The binder, a nanobody, covered a helical surface of a hemerythrin-like domain-containing protein from Acidobacteriota, where aromatic and aliphatic side chains lay among charged ones. Nothing was measured in a laboratory: every structure and outcome described here was computed.

Target sequence: MEFVEWTEKYTVGNPLIDAYHHIFFQMVTEFRRAMAEEQPPPMEDRIEFLVDYTLMHFDSEERWMAKVGYPDLEAHKEVHQNFRERMKELQRRYKHEPGSVTAEEVLYLVQDWFGHHILGTDMEFKGYGNPG

Starting nanobody: QVQLQESGGGLVQPGGSLRLSCAASGDFSSIKLVGWYRQAPGHQRELVAVKIGRYLEYYTESVKGRFTISRDNARKMVYLQMNSLKPEDTAVYYCNAESFSRGGDYSSSYEYWGQGTQVTVSS

Here is the predicted structure of the unmutated complex.
Amino acid sequence: MEFVEWTEKYTVGNPLIDAYHHIFFQMVTEFRRAMAEEQPPPMEDRIEFLVDYTLMHFDSEERWMAKVGYPDLEAHKEVHQNFRERMKELQRRYKHEPGSVTAEEVLYLVQDWFGHHILGTDMEFKGYGNPG
Amino acid sequence: QVQLQESGGGLVQPGGSLRLSCAASGDFSSIKLVGWYRQAPGHQRELVAVKIGRYLEYYTESVKGRFTISRDNARKMVYLQMNSLKPEDTAVYYCNAESFSRGGDYSSSYEYWGQGTQVTVSS
């Protein structure tokens, strides 16, 4: 999978959610850069940070959807929950058997899934709750 | 439980500088993300800068290279140093923080906002 940088096509129109999406892409960029260094930082710290950040982002997004009364909130929560479980499993696997998890696998899982989520599921609420 | 209080806004000439401060009270140690947003009259609130732990600082393109976000955990402060200010930087600036904790299989995050401080850049 090729590396992707933030562009305006990922904008859903909610400033807070767009901020989280911006930060997520920059986080992926920084992870890729760090892993290419001559002495890369320990991967366990990066995985823990990525998991925490993903969970924080999903909670913030769900709070916003609840606040504005988004009708498909529960379906969106299920999509988030499936990925939460995958991220927690990745973290457990790394802790139990670190050699079974590569930086490329982590990048592929997160970048591919999250890009698809933004362009698909999150775009369904683009423009919702705008002032009338 | 975190409360945020901004200060340091004011009137400044183009090319000038201001340093915004945000004092946190309560459980600052639970804060994982700090940030600054701004809202000009007739515009939506927009992201200016965020800082997440030790790894990431992000700046919106229009302020990149001019603004610096920082965090002082000992003093429970968040700062925004604004240099080379332009009239288009005129807005109400809001301090933002997000806490996060995990307890076993449960996680929770909470979002906190300050009341805002006015920055006006005019000749």

Residues are numbered sequentially along each chain, not by an antibody scheme. In the starting model, CDR1 residues K32 and L33 rested on the target's M56 and Y20, respectively, while CDR2 residues V50, I52, L56 and Y58 gathered around the target's I23. CDR3 placed F100 against the target's L55 and M56 and formed salt bridges, from E98 and E111 to the target's R63 and from R102 to the target's D52. Each design was made from the best design so far, initially this one, and compared with it.

Introduced together into the starting nanobody, I52D, R102N and Y110K produced no net change in predicted binding. In CDR2, the aspartate still lay against the target's F49 but lost the isoleucine's contact with I23. In CDR3, R102 had bridged to the target's D52, touched L55 and hydrogen-bonded to Q91, whereas the shorter, neutral asparagine kept only a hydrogen bond to D52. Binder position 110 had no lasting contact either way. New contacts elsewhere, including the binder's L33 with the target's Y53, may have offset the losses. These replacements were not kept.

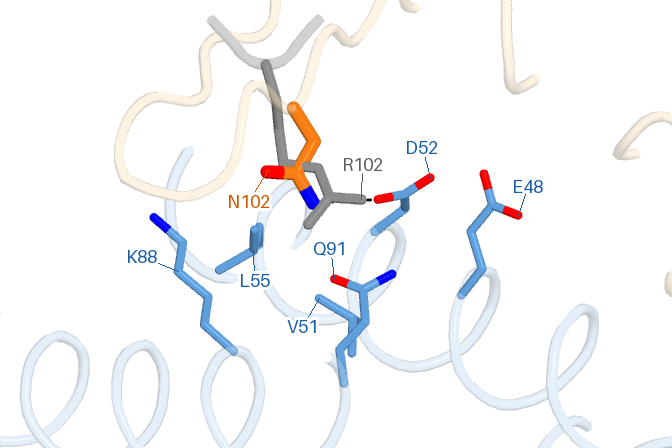
R102N near the target's D52, L55 and Q91, with the old side chain in gray, the new one in orange and target residues in blue. Only one of the repeated predictions is pictured each time, with dashes for its possible hydrogen bonds; only those that persist from model to model count as bonds in the text.

After I52L, E98Q and S109E, predicted binding was about the same. The leucine touched the target's F49 and Y53 instead of I23 and F49. In CDR3, the glutamine preserved a hydrogen bond to the target's Y20 and leaned on M56, but lacked the charge for a salt bridge with R63. The new glutamate at 109 lost the serine's hydrogen bond to that same arginine. The pose shifted, bringing the binder's Y106 against the target's E62 and R63 and breaking the binder's R102 salt bridge. The starting sequence stayed in place.

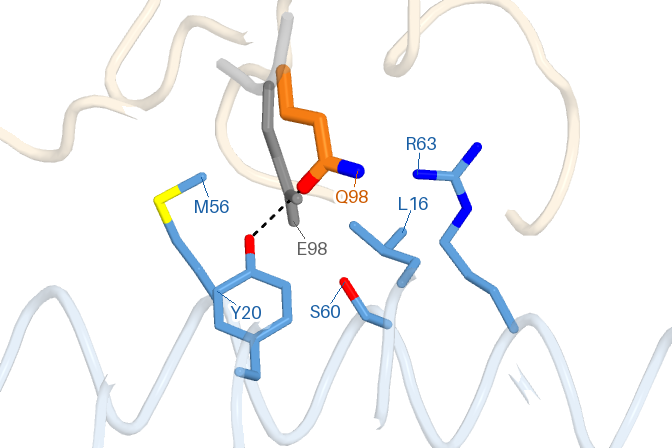
E98Q beside the target's Y20, M56 and R63.

With S107R, the binder was expected to bind much as before. This CDR3 serine had only grazed the target's L55 and D59, and the arginine found no steady partner, although an acid was close by. The binder's K32 gained a contact with the target's D52, while the binder's R102 lost its salt bridge to that residue and L47 and E57 also lost contacts. The replacement was set aside.

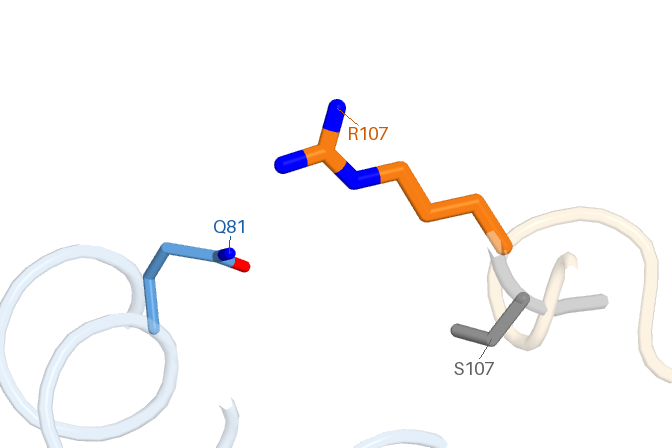
S107R and the target's Q81, with the old binder laid onto the new pose.

Judged against the best design so far, E98L conferred no change in computed binding. Leucine could make neither the hydrogen bond to the target's Y20 nor the salt bridge to R63, and settled against M56 instead. The binder's E111 also lost its bridge to the target's R63. Either the hydrophobic contact compensated or those polar links were worth little, as is common for salt bridges exposed to water. The glutamate stayed.

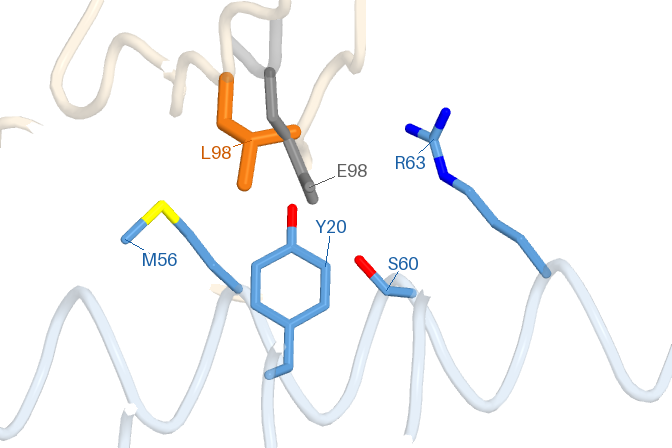
E98L among the target's Y20, M56 and R63.

Carrying L33M, I52P and S109T, the binder was predicted to bind like the starting nanobody. The longer, flexible methionine in CDR1 kept the contact with the target's Y20 and also reached M56. The proline gave up the target's I23 and F49 for Y53, and the threonine exchanged a hydrogen bond to the target's R63 for a contact with D59. Gains and losses may have cancelled, and none of the three was adopted from this design.

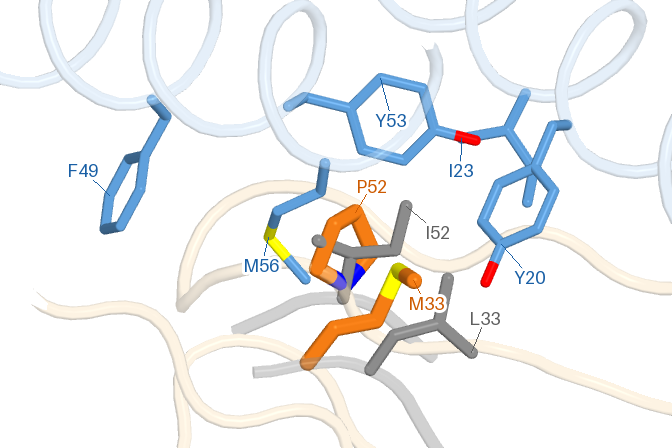
I52P and L33M with the target's Y20, I23, F49, Y53 and M56.

On its own, Y110T produced no net change in modelled binding. Neither the ring nor the small threonine at this CDR3 position held a contact with the target, which probably explains the tolerance. The binder's framework residue L47 slipped off the target's A19 without evident cost. The tyrosine was retained.

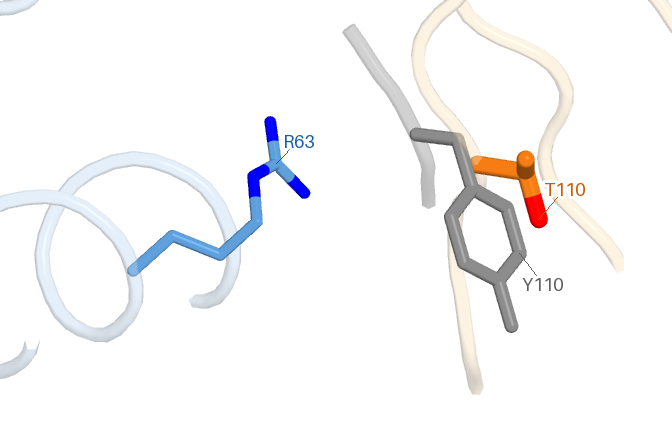
Y110T with the target's R63.

Predicted binding after E57N, R102V and E111W was reduced. Beforehand, E57 in CDR2 had made a backbone hydrogen bond to the target's Q26, while in CDR3 R102 had engaged the target's D52, L55 and Q91 and E111 had paired with R63. Valine and tryptophan could not reproduce those salt bridges. However, the model found no reliable placement for this binder, so its contacts could not be read and no single replacement could be blamed. All three were discarded.

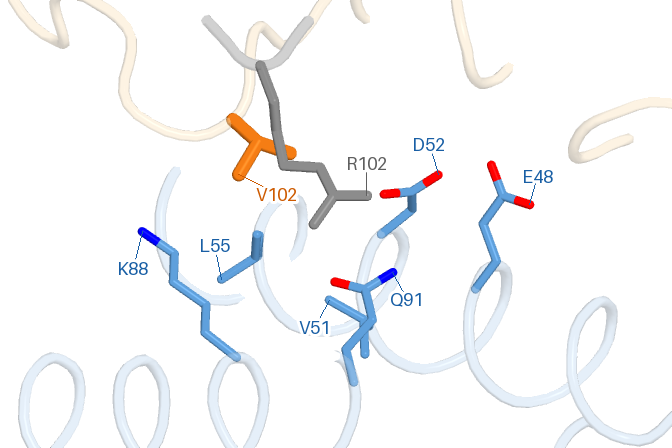
R102V with the target's D52, L55 and Q91.

With L33M, R54D and S108G, the binder was predicted to bind the target more tightly. The pose shifted, and the methionine lay on the target's Y53, where the leucine had lain on Y20. Binder position 54 in CDR2 had no steady contact before or after, and the glycine in CDR3 lost the serine's faint touch on the target's D59. The binder's K32 moved from the target's M56 to F49, the binder's F100 also reached F49, and its I52 moved from the target's I23 to M27. Its E57 lost the backbone hydrogen bond.

Closer packing around the target's F49 and Y53 plausibly accounted for the gain. No replacement could be credited alone, and L33M had already appeared with other partners without benefit. This became the best design so far, with all three carried forward.

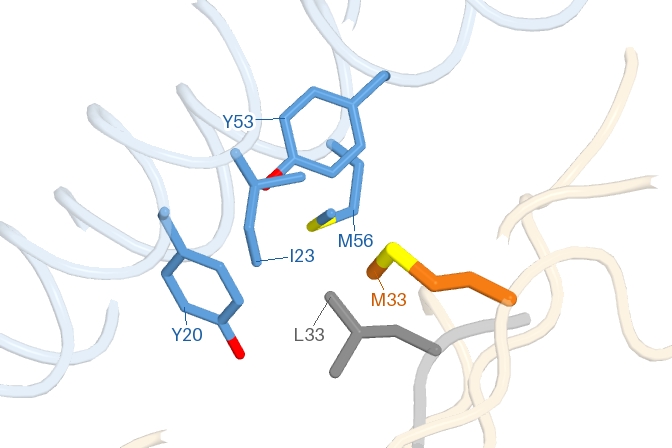
L33M with the target's Y20, I23, Y53 and M56.

Against that design, Y106W conferred no change in predicted binding. The CDR3 tyrosine already rested on the target's L55 and D59, and the tryptophan kept both contacts while adding a hydrogen bond to D59. The binder's S109 gained contacts with the target's M56 and D59, and its E111 regained the bridge to R63. These additions on the polar edge apparently counted for little, and the tyrosine stayed.

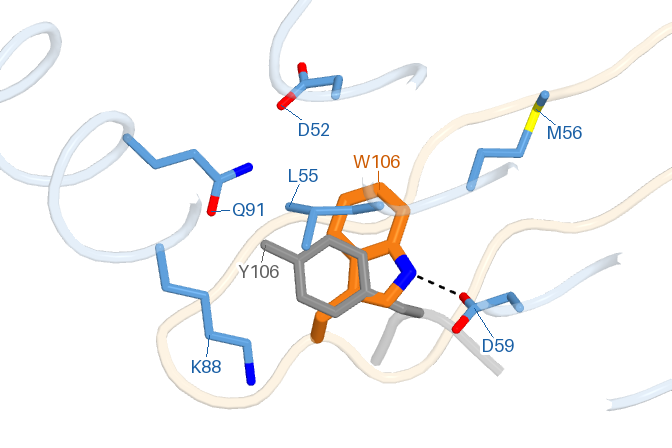
Y106W beside the target's D52, L55, M56 and D59.

Carrying Y55E, the binder was expected to bind worse than the best design so far. This CDR2 tyrosine had lain against the target's E30 and R46. The glutamate formed a salt bridge with R46, but probably could not make up for the ring's broad surface, and the target's nearby E30 and D45 may have repelled it. The pose shifted, returning the binder's K32 and M33 to the target's M56 and Y20, much as at the start. The binder's I52 left the target's M27, and its F100 left F49. The replacement was dropped.

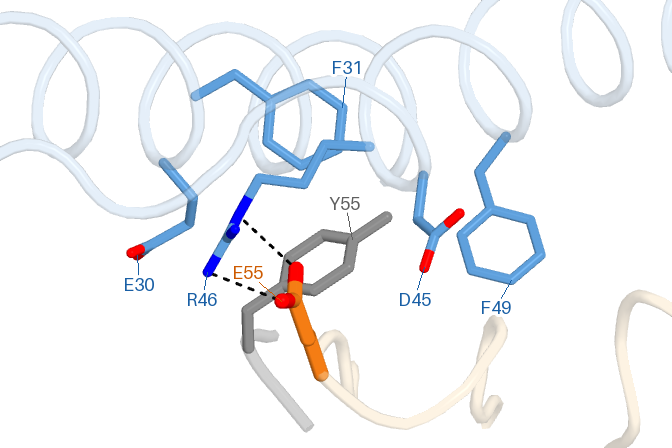
Y55E among the target's E30, F31, D45, R46 and F49.

Introduced into the best design so far, S107G produced a loss in predicted binding. Serine and glycine both merely brushed the target's D59, so the local contacts did not explain it. The pose changed, however, with the binder's K32, M33 and I52 leaving the target's F49, Y53 and M27, respectively. A second glycine beside the binder's G108 may have made CDR3 too flexible to support that arrangement. The serine was kept.

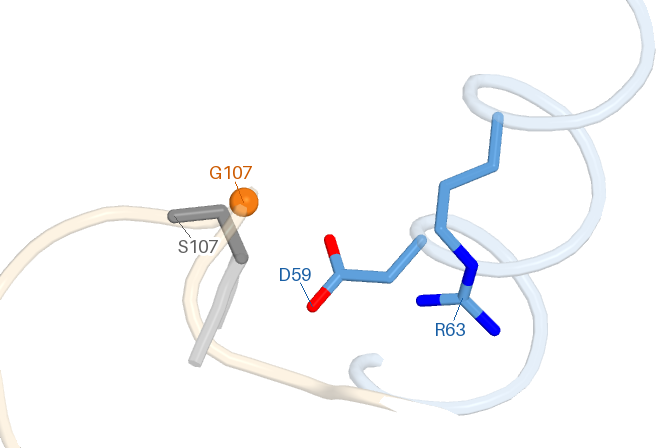
S107G near the target's D59 and R63.

After D105G, computed binding was reduced. The CDR3 aspartate had no steady contact with the target, and the glycine only skimmed the target's D59. The binder's K32, M33 and I52 lost the same partners as with S107G, and K32 and M33 again fell back onto the target's M56 and Y20. The aspartate may have helped to shape the loop, and it stayed.

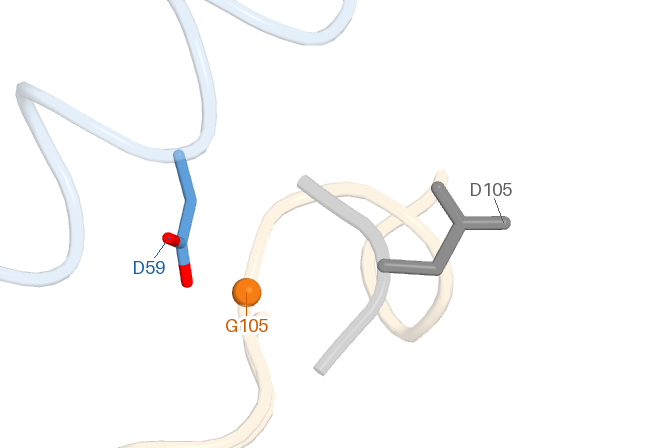
D105G and the target's D59, with the old binder laid onto the new pose.

With G104A, the binder was predicted to bind less tightly. The CDR3 glycine had lightly touched the target's K88, and the alanine held no contact. Once more the binder lost contacts with the target's F49, Y53 and M27, despite a new salt bridge from its K32 to the target's D52. Glycine allows backbone angles that alanine disfavors, so the loop may have needed it here. The alanine was not kept.

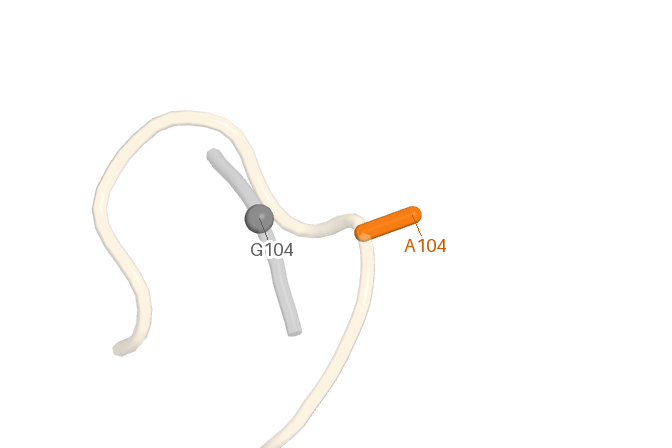
G104A, with the old binder laid onto the new pose and no target residue close enough to be drawn.

Judged against the best design so far, E98K conferred improved predicted binding. The glutamate had hydrogen-bonded to the target's Y20, whereas the lysine only grazed Y20 and M56. The new contacts arose elsewhere as the pose shifted. The binder's framework residue Y37 hydrogen-bonded to the target's Y20, its L47 settled against the same ring, and its Y55 hydrogen-bonded to the backbone of the target's M27.

The lysine may have let the framework take over the target's Y20, and a positive charge may suit this rather acidic surface. Simply removing the glutamate had not helped in the designs with glutamine or leucine, though those began from a different sequence and pose. E98K was carried forward.

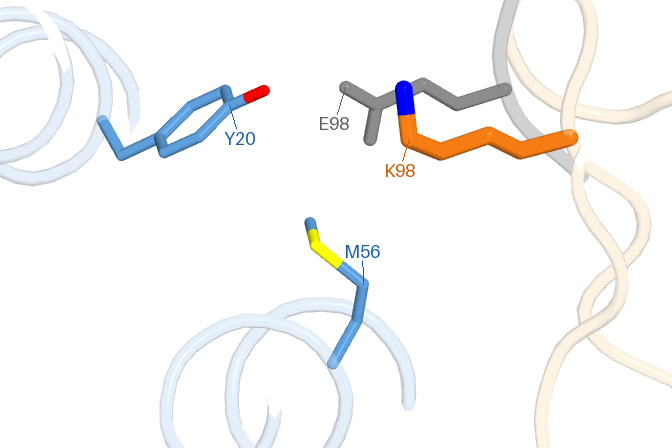
E98K beside the target's Y20 and M56.

Carrying Y55W, the binder was predicted to bind better than the best design so far. By then the tyrosine lay against the target's M27, E30, F31, R46 and F49. The tryptophan gave up M27, including the backbone hydrogen bond, and E30, but kept the other three and added the target's D45. The binder's M33 also reached the target's F49, and its Y106 reached M56. Taken with the loss from glutamate, this suggested that the site favored a broad ring able to cover two phenylalanines and the long arginine side chain. The replacement was kept.

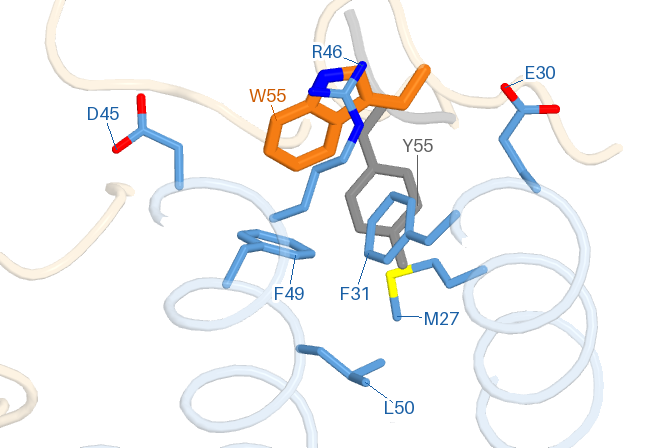
Y55W among the target's M27, E30, F31, D45, R46 and F49.

The best design overall carried L33M, R54D, Y55W, E98K and S108G. Its predicted binding was far better than that of the starting nanobody, and its interface was modelled with confidence.

Final nanobody: QVQLQESGGGLVQPGGSLRLSCAASGDFSSIKMVGWYRQAPGHQRELVAVKIGDWLEYYTESVKGRFTISRDNARKMVYLQMNSLKPEDTAVYYCNAKSFSRGGDYSGSYEYWGQGTQVTVSS

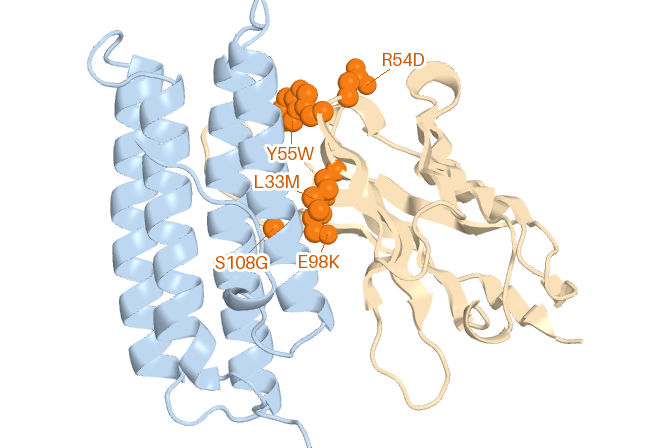
The whole final complex, with the target in pale blue, the binder in pale orange and side chains that differ from the start as orange spheres.

The predictions favored a binder that packed closely around the target's F49 and its neighbors M27, F31 and Y53. Binder positions 32, 33, 52, 55 and 100 carried that patch, with a long lysine at 32, aliphatic side chains at 33 and 52, and aromatic rings at 55 and 100. Tryptophan did best of the residues tried at 55. The binder's V50, L56 and Y58 supplied nonpolar cover for the stretch from the target's H22 to M27, and its framework Y37 and L47 held the target's L16, A19 and Y20. Lysine was favored over glutamate at binder position 98, beside the target's M56, while either tyrosine or tryptophan served at 106.

The predictions argued against an acid at binder position 55, and against disturbing the CDR3 loop with alanine at 104 or glycine at 105 or 107, even though those positions hardly met the target. Replacing the binder's E57, R102 and E111 together was also unfavorable. Polar links to the target's D59 and R63 came and went with little computed effect, so preserving the hydrophobic packing appeared to matter more than adding bonds along that edge.